# Reading a nanobody's interface with a phage tail assembly protein

A methionine, oily and flexible, projects from a helix of the target, a phage tail assembly protein from Streptomyces. The binding site combines it with other nonpolar helical residues and an acidic loop. The binder is a 123-residue nanobody with three recognition loops, CDR1, CDR2 and CDR3. All structures here are computer models, and all effects on binding are predicted from them, not measured.

Target sequence: MNAVSFDDLMGEANEKYAALPLKTRAGKTVNLRSLAMLPKEGRKTAEVLLKSMNSEGNDDSDDGTDKAEKTIRDFLTVVADDSAAMRAEVKDYPLAVLMILVEKYSGGTQSGEASGSAA

Starting nanobody: EVQLVESGGGVVQPGGSLRLSCAASGFTFSKRPMYWYRQAAGIERELIASISKRGSATYVDSVKGRFTISRDNSENTMYLQMNSLRAEDTGLYYCAAFLVVDTPEYYGLRLYWGQGTLVTVSS

Predicted starting complex, target first:
Amino acid sequence: MNAVSFDDLMGEANEKYAALPLKTRAGKTVNLRSLAMLPKEGRKTAEVLLKSMNSEGNDDSDDGTDKAEKTIRDFLTVVADDSAAMRAEVKDYPLAVLMILVEKYSGGTQSGEASGSAA
Amino acid sequence: EVQLVESGGGVVQPGGSLRLSCAASGFTFSKRPMYWYRQAAGIERELIASISKRGSATYVDSVKGRFTISRDNSENTMYLQMNSLRAEDTGLYYCAAFLVVDTPEYYGLRLYWGQGTLVTVSS
């Protein structure tokens, strides 16, 4: 067996952790990256956002569903390879559209045996 | 394991009522906003109602005034009271939540929903 190279390893990583390309309404393509492929600072920010959704440390205020939705938009923006373009694209997505994008980004696995992942 | 199980669907006549339930387990239900979606045959799922962790509700115009979303955090259950049902309300009804997943295969946000419960409005 021959030695592996960085180029070989990077090729395998890009296939395993492929980004989701998103064509924005402005015409630019933004790539939504796996956390495994983010630069360190971006991955830290993404992990803080995920922790804030999952943590008992959420504040007691009831600001409707808006805080959760903002966190989802912020997460998608942080994983994008162009944060400004991504923020502009998702800031006014209807919730239904945002949910479809999250499903495509996460690979679509559903609780229970639902066959109804959004396309 | 996260589970969302919808129930309470059935066959009703126009103008009738149904109450749907969504039993949740595997996450801290009381800390999460929850959502109801529906899907008619051949149509994409549509969001119809949302409820905050403390019970603040929003609705799409097509159901506003006829449907009421509520939750009982002590029972980990969300409800949808549907009144004045119309033929166009026919479809599969799903509850949903955004959750953080941390598994060997995936760490990130994921949308969960159940198998759905069928509502048929026909005369």

Numbering runs sequentially along each chain, not by an antibody scheme. Every replacement is in the nanobody, and each mutant is made from, and compared with, the best design so far.

## L109P

Leu109 in CDR3 rests against target Leu50, Met53, Ile72 and Phe75. Judge the L109P mutant: does predicted binding drop?

Result: No, it climbs, and L109P is carried forward. In a shifted pose, proline keeps target Met53 and Phe75 and trades Leu50 and Ile72 for Val102, while binder Tyr35 leaves target Thr65. The compact ring may stiffen CDR3 in a shape that suits this nonpolar patch.

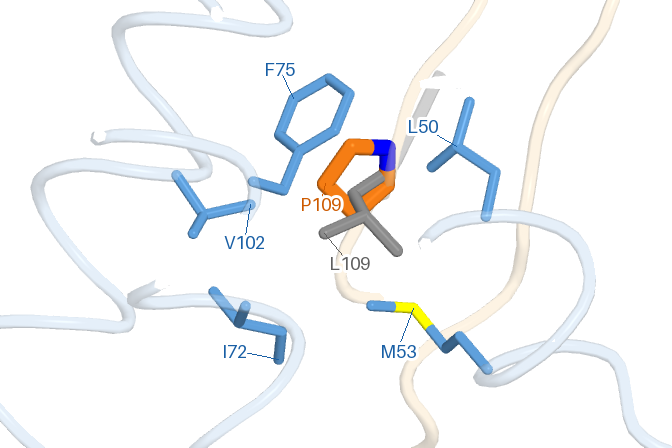
L109P, with the old side chain gray, the new one orange, and target Leu50, Met53, Ile72, Phe75 and Val102 blue. Each close-up shows one of several predicted models, with close polar atoms joined by dashes; only those that persist from model to model count as bonds in the text.

## K31R

Lys31 in CDR1 touches Glu56 and Gly57 of the target's acidic loop. What verdict would you give K31R?

Result: Neutral; predicted binding is flat, so Lys31 stays. Arginine still meets target Glu56, though not Gly57, and a shift brings binder Ser52 against target Gly64. One long, positive side chain seems to serve as well as the other.

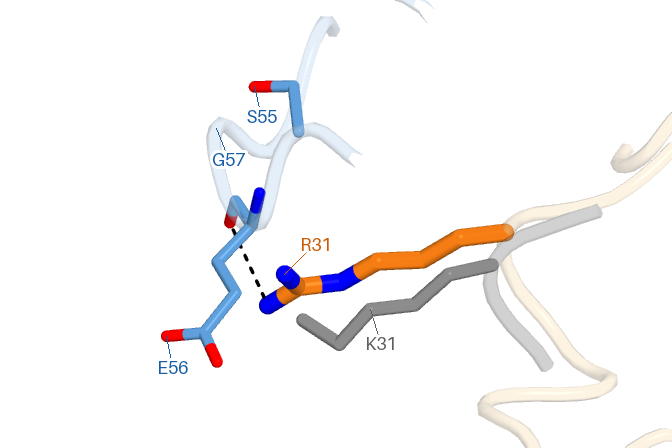
K31R beside target Ser55, Glu56 and Gly57.

## L111W

Leu111 in CDR3 leans on the target's projecting methionine, Met99. Good or bad for binding: L111W?

Result: Bad, by prediction, so Leu111 stays. Tryptophan also touches target Met99 but finds no new partner, and binder Pro109 loses target Met53. A broad, rigid ring probably fits here less comfortably than branched leucine.

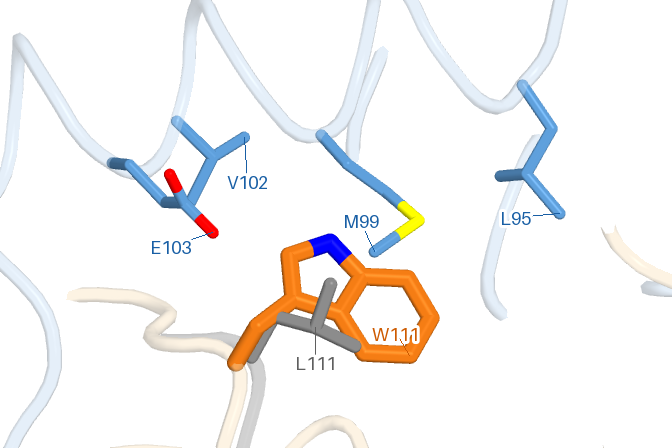
L111W with target Leu95, Met99, Val102 and Glu103.

## V100F

Val100 in CDR3 nestles against Leu50, Met53 and Asn54 on a target helix. Verdict on V100F?

Result: Detrimental to predicted binding, so Val100 stays. Phenylalanine keeps target Leu50 and Asn54 but misses Met53. The pose moves, and binder Pro109 exchanges target Met53 for Leu50. The larger side chain may push CDR3 out of a close fit.

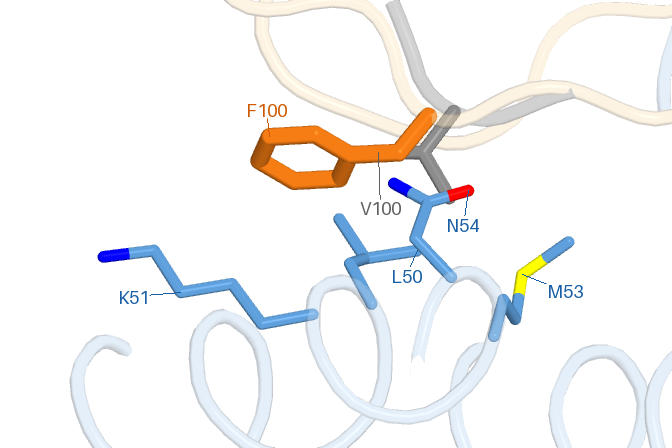
V100F with target Leu50, Lys51, Met53 and Asn54.

## Y107M

Tyr107 in CDR3 lies across target Leu35, Glu47 and Leu50. Judge the Y107M mutant: does predicted binding drop?

Result: No, it holds steady, and Tyr107 is retained. Methionine covers the same target leucines without reaching Glu47, and binder Ser52 picks up target Gly64. Contact with the leucines apparently does not require an aromatic ring.

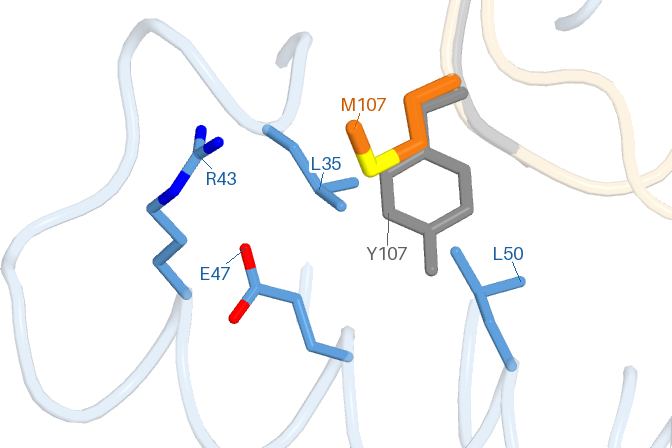
Y107M among target Leu35, Arg43, Glu47 and Leu50.

## I51V

Ile51 in CDR2 only grazes target Thr65. What verdict would you give I51V?

Result: Neutral; computed binding is about level, and Ile51 stays. Valine, a carbon shorter, makes no lasting target contact, while the pose adjusts and binder Ser52 meets target Gly64. There is probably little to lose at so marginal a position.

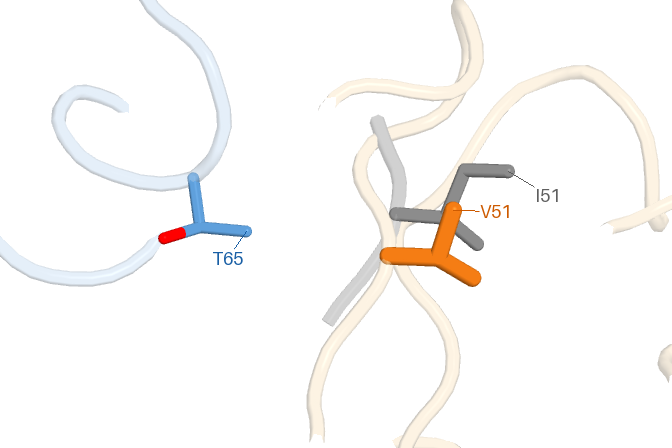
I51V near target Thr65.

## K31Q and S52G

Binder Lys31 contacts target Glu56 and Gly57, while Ser52 in CDR2 brushes target Asp62, Gly64 and Thr65. Good or bad for binding: K31Q with S52G?

Result: Neither good nor bad in the prediction, and the pair is set aside. Glutamine keeps target Glu56 and hydrogen-bonds to the Gly57 backbone; glycine skims target Asp63 and Thr65. Binder Lys53 and Arg54 gain backbone-mediated hydrogen bonds with the acidic loop, though Arg54 leaves target Asp62. The new bonds may do little more than replace bonds to water.

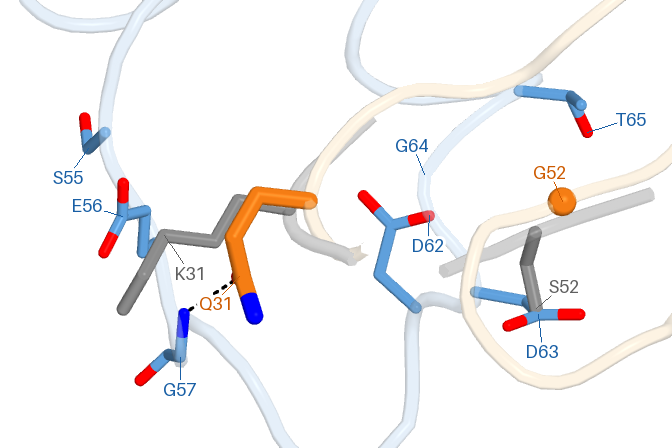
K31Q and S52G with target Glu56, Gly57 and Asp62 through Thr65.

## V100Y and R110N

In CDR3, Val100 sits against target Leu50, Met53 and Asn54, and Arg110 against target Ser106. Verdict on V100Y with R110N?

Result: Strongly detrimental to predicted binding, and neither is kept. The complex cannot be modelled reliably, so there are no new contacts to read. Crowding by tyrosine would agree with V100F, but the loss of arginine could also contribute.

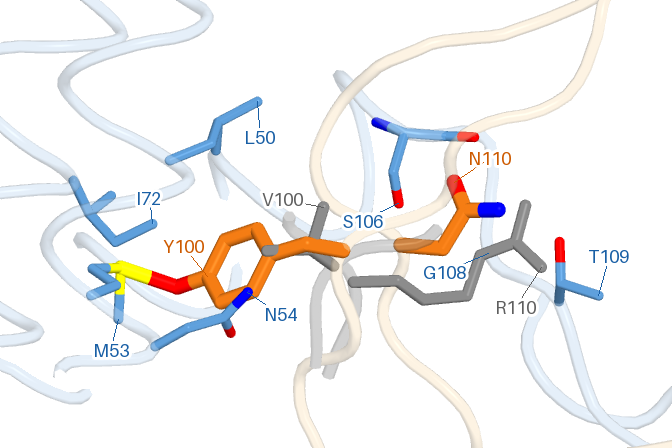
V100Y and R110N with target Leu50, Met53, Asn54 and Ser106.

## G55N

Gly55 in CDR2 has no consistent partner on the target. Judge the G55N mutant: does predicted binding drop?

Result: No, it holds steady, and Gly55 stays. Asparagine finds no partner either. The nanobody repositions and its Arg54 lets go of target Asp62, which suggests that this contact matters little.

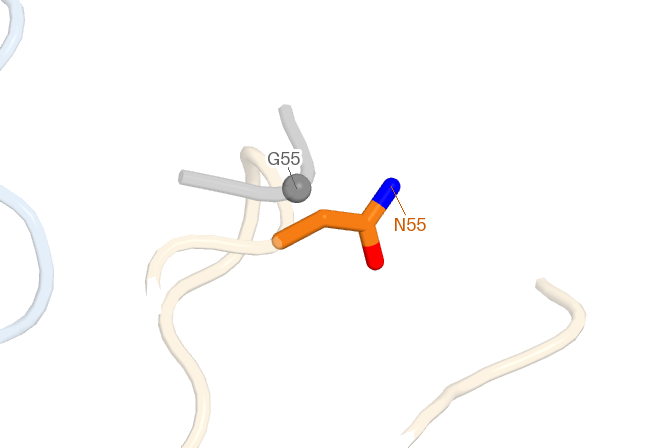
G55N, with no target residue close enough to be drawn.

## Y107P and P109M

Binder Tyr107 covers target Leu35, Glu47 and Leu50, and binder Pro109 meets target Met53, Phe75 and Val102. What verdict would you give Y107P with P109M?

Result: Very unfavourable; predicted binding falls sharply, and both are discarded. The new proline keeps the target leucines, and methionine adds target Ile72 to its position's existing partners. As the pose changes, binder Phe98 gains target Met53 and binder Tyr106 gains target Tyr17, but binder Lys31 and Arg54 lose contacts with the acidic loop. Relocating a proline may distort CDR3, although neither replacement can be blamed alone.

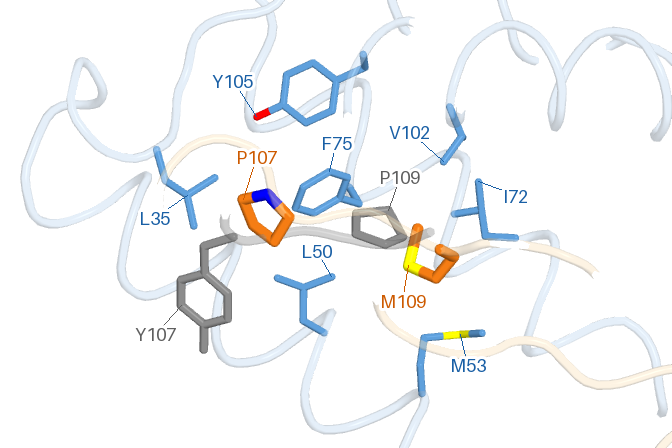
Y107P and P109M with target Leu35, Leu50, Met53, Ile72, Phe75 and Val102.

## V100T

Binder Val100 presents a small hydrocarbon surface to target Leu50, Met53 and Asn54. Good or bad for binding: V100T?

Result: Bad; modelled binding weakens, and Val100 stays. Threonine hydrogen-bonds to target Asn54 and the Leu50 backbone but loses Met53. Binder Leu111 also parts from target Met99, while binder Ser52 gains target Gly64. Since threonine has nearly valine's shape, polarity is the likely problem: the new bonds may not repay the cost of taking a hydroxyl out of water.

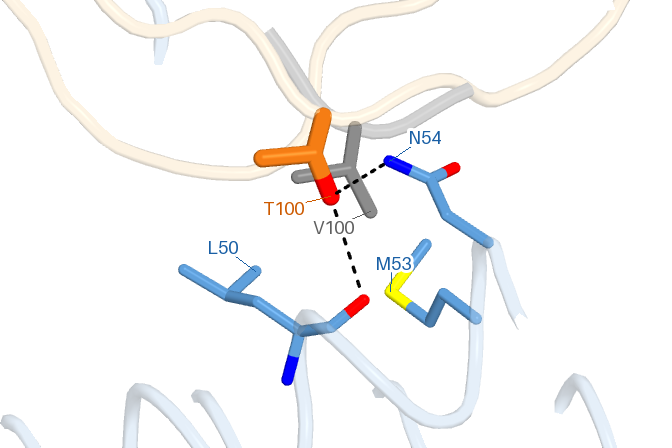
V100T against target Leu50, Met53 and Asn54.

## Y107H and G108F

Binder Tyr107 touches target Leu35, Glu47 and Leu50, and its neighbour Gly108 just reaches target Leu50 and Phe75. Verdict on Y107H with G108F?

Result: Highly detrimental in the prediction, so neither is adopted. No dependable bound arrangement emerges to explain why. Glycine allows tight turns and takes little room, so phenylalanine might strain the loop, but this mutant alone cannot separate the two replacements.

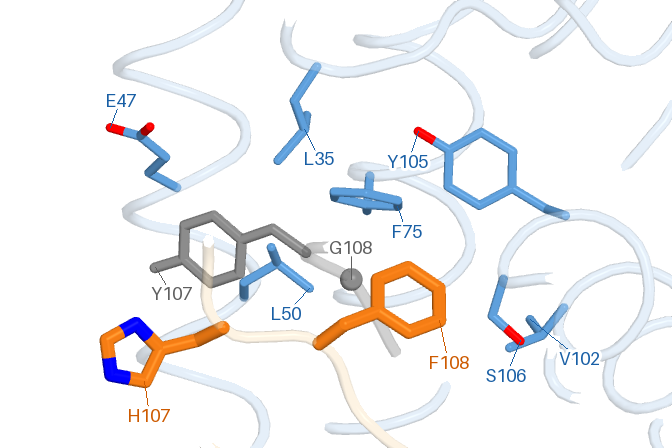
Y107H and G108F with target Leu35, Glu47, Leu50 and Phe75.

## K31S and F98L

Binder Lys31 lies by target Glu56 and Gly57, and Phe98 in CDR3 presses on target Ile72, Met99 and Val102. Judge the mutant with K31S and F98L: does predicted binding drop?

Result: No, it climbs a long way, and both are carried forward. Serine keeps target Glu56, and leucine keeps target Ile72 and Met99. The nanobody resettles: its Thr28 and Tyr112 gain target Glu56 and Gly116, respectively, while its Tyr37 and Pro109 lose target Met99 and Met53. Smaller side chains may let the surfaces seat better, but the contacts do not clearly explain the gain, and the credit belongs to the pair.

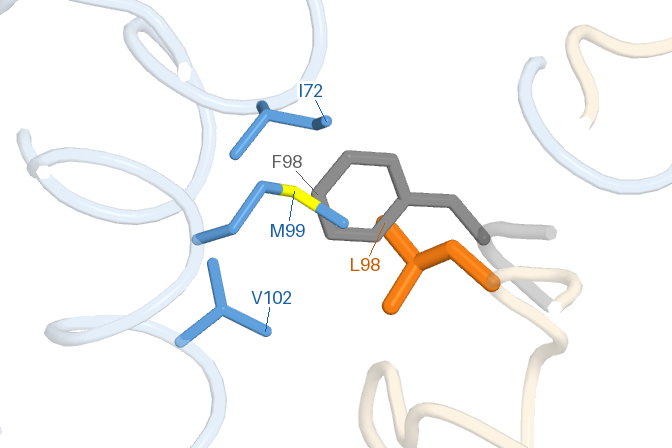
F98L with target Ile72, Met99 and Val102.

## R54K and Y107H

Arg54 in CDR2 now hydrogen-bonds to the backbone of target Asp60, and binder Tyr107 still spans target Leu35, Glu47 and Leu50. What verdict would you give R54K with Y107H?

Result: Neutral; predicted binding is flat, and neither is kept. Lysine preserves the positive charge but only grazes target Asp60 and Asp63, while histidine holds the target leucines. Tolerance of histidine here points to G108F as the earlier problem, although the surrounding design differs.

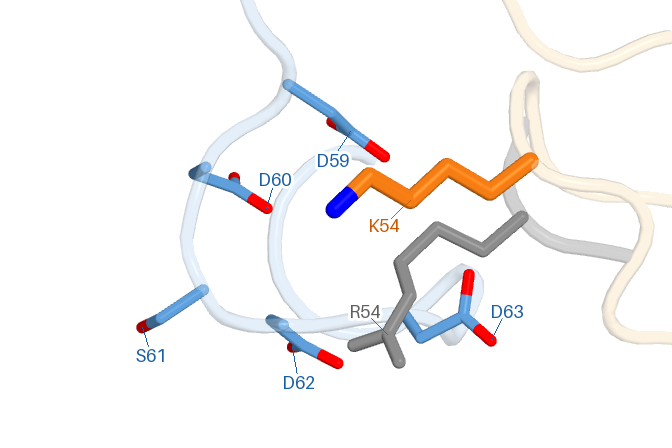
R54K beside target Asp59, Asp60, Ser61, Asp62 and Asp63.

## L111F

In the best design so far, Leu111 rests on target Glu103. Good or bad for binding: L111F?

Result: Very bad, by prediction, so Leu111 stays. Phenylalanine meets target Met99 and Val102 instead. The pose moves, separating binder Thr28, Pro33 and Leu47 from target Glu56, Ala68 and Ala96, respectively. As with tryptophan, an aromatic ring here seems to make its own contacts at the expense of the wider fit.

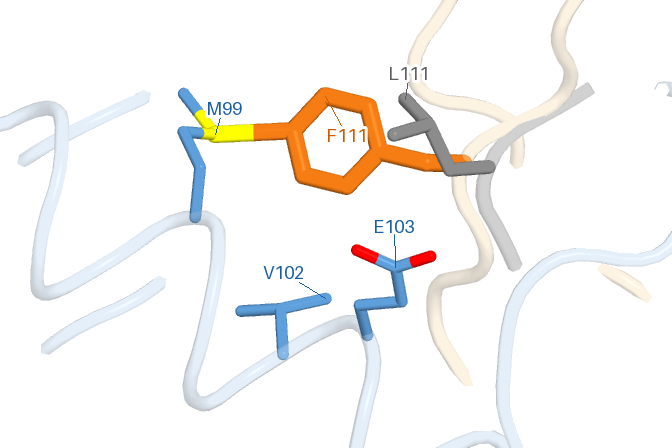
L111F with target Met99, Val102 and Glu103.

## T28N

Thr28 in CDR1 touches target Glu56 and hydrogen-bonds to it. Verdict on T28N?

Result: Neutral for computed binding, and Thr28 stays. Asparagine makes only glancing contact with target Glu56, and binder Tyr112 and Trp113 lose target Gly116 and Glu103, respectively. The threonine's hydrogen bond appears dispensable, perhaps because water readily takes its place.

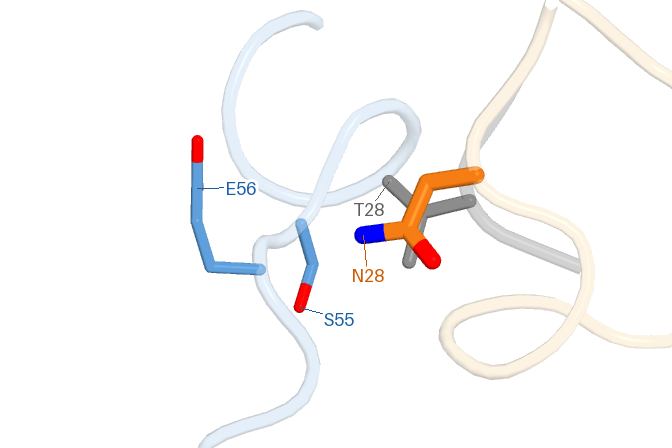
T28N near target Ser55 and Glu56.

## Y107K

The ring of binder Tyr107 adjoins the target's nonpolar Leu35 and Leu50 and acidic Glu47. Judge the Y107K mutant: does predicted binding drop?

Result: No, it holds steady, and Tyr107 remains. Lysine lies along the target leucines and forms a salt bridge with Glu47. Binder Arg32 and Lys53 gain hydrogen bonds, while binder Thr28, Pro33 and Tyr112 lose contacts. These changes may cancel, or covering the leucines may be most of what this position contributes.

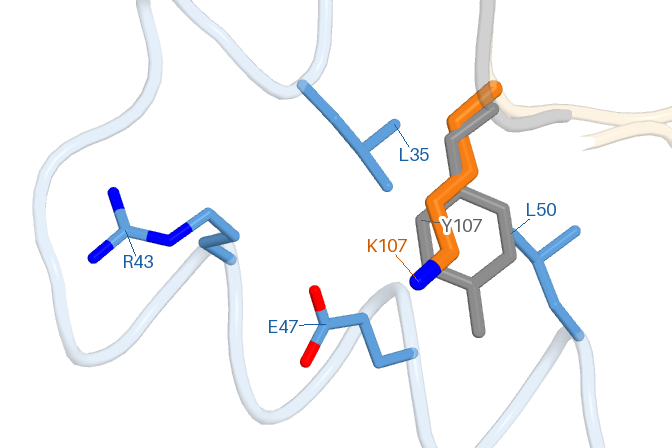
Y107K among target Leu35, Arg43, Glu47 and Leu50.

## Y112F

Tyr112 in CDR3 sits against Gly116, near the target's C-terminus. What verdict would you give Y112F?

Result: Neutral; predicted binding is about the same, and Tyr112 stays. Phenylalanine keeps target Gly116 and adds Ala118, while binder Thr28 loses its packing against target Glu56. The tyrosine hydroxyl seems to add little.

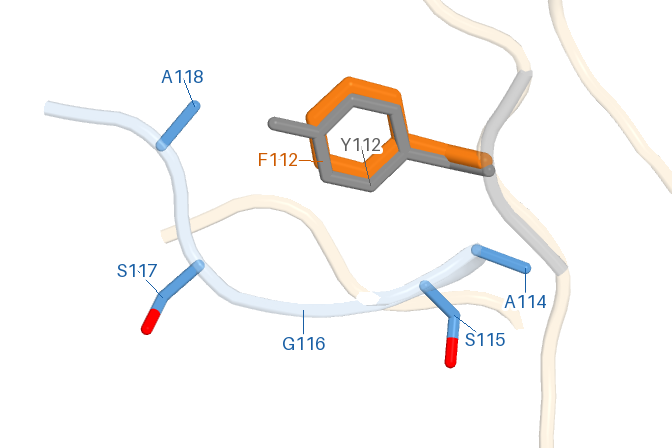
Y112F alongside target Ala114 through Ala118.

## What does this target want from a binder?

The best design overall carries K31S, F98L and L109P. It is predicted to bind far better than the start, through a confidently modelled interface.

Final nanobody: EVQLVESGGGVVQPGGSLRLSCAASGFTFSSRPMYWYRQAAGIERELIASISKRGSATYVDSVKGRFTISRDNSENTMYLQMNSLRAEDTGLYYCAALLVVDTPEYYGPRLYWGQGTLVTVSS

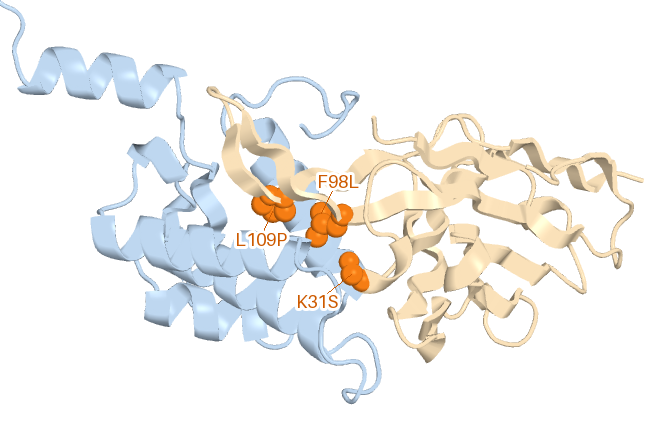
The whole final complex, with the target pale blue, the binder pale orange and the side chains that differ from the start as orange spheres.

The predictions favour compact, nonpolar CDR3 side chains against the target's helices. Binder Leu98 meets target Ile72 and Met99, binder Val100 meets target Leu50, Met53 and Asn54, and binder Pro109 meets target Phe75 and Val102. Leucine is also preferred at binder position 111. The support for Leu98 comes only in combination with Ser31 in CDR1.

There is more freedom elsewhere. Binder position 107 accepts tyrosine, methionine, histidine or lysine, all of which cover target Leu35 and Leu50, and position 112 accepts tyrosine or phenylalanine. Around the target's acidic loop, mutants that add or remove hydrogen bonds generally leave predicted binding level.

The predictions argue against aromatic rings at binder positions 100 and 111, and against polar threonine at 100. With less certainty, because the evidence comes from paired replacements, they also discourage bulk at binder Gly108 and moving the proline from 109 to 107. On this surface, they favour a well-fitting CDR3 over larger side chains or extra polar bonds.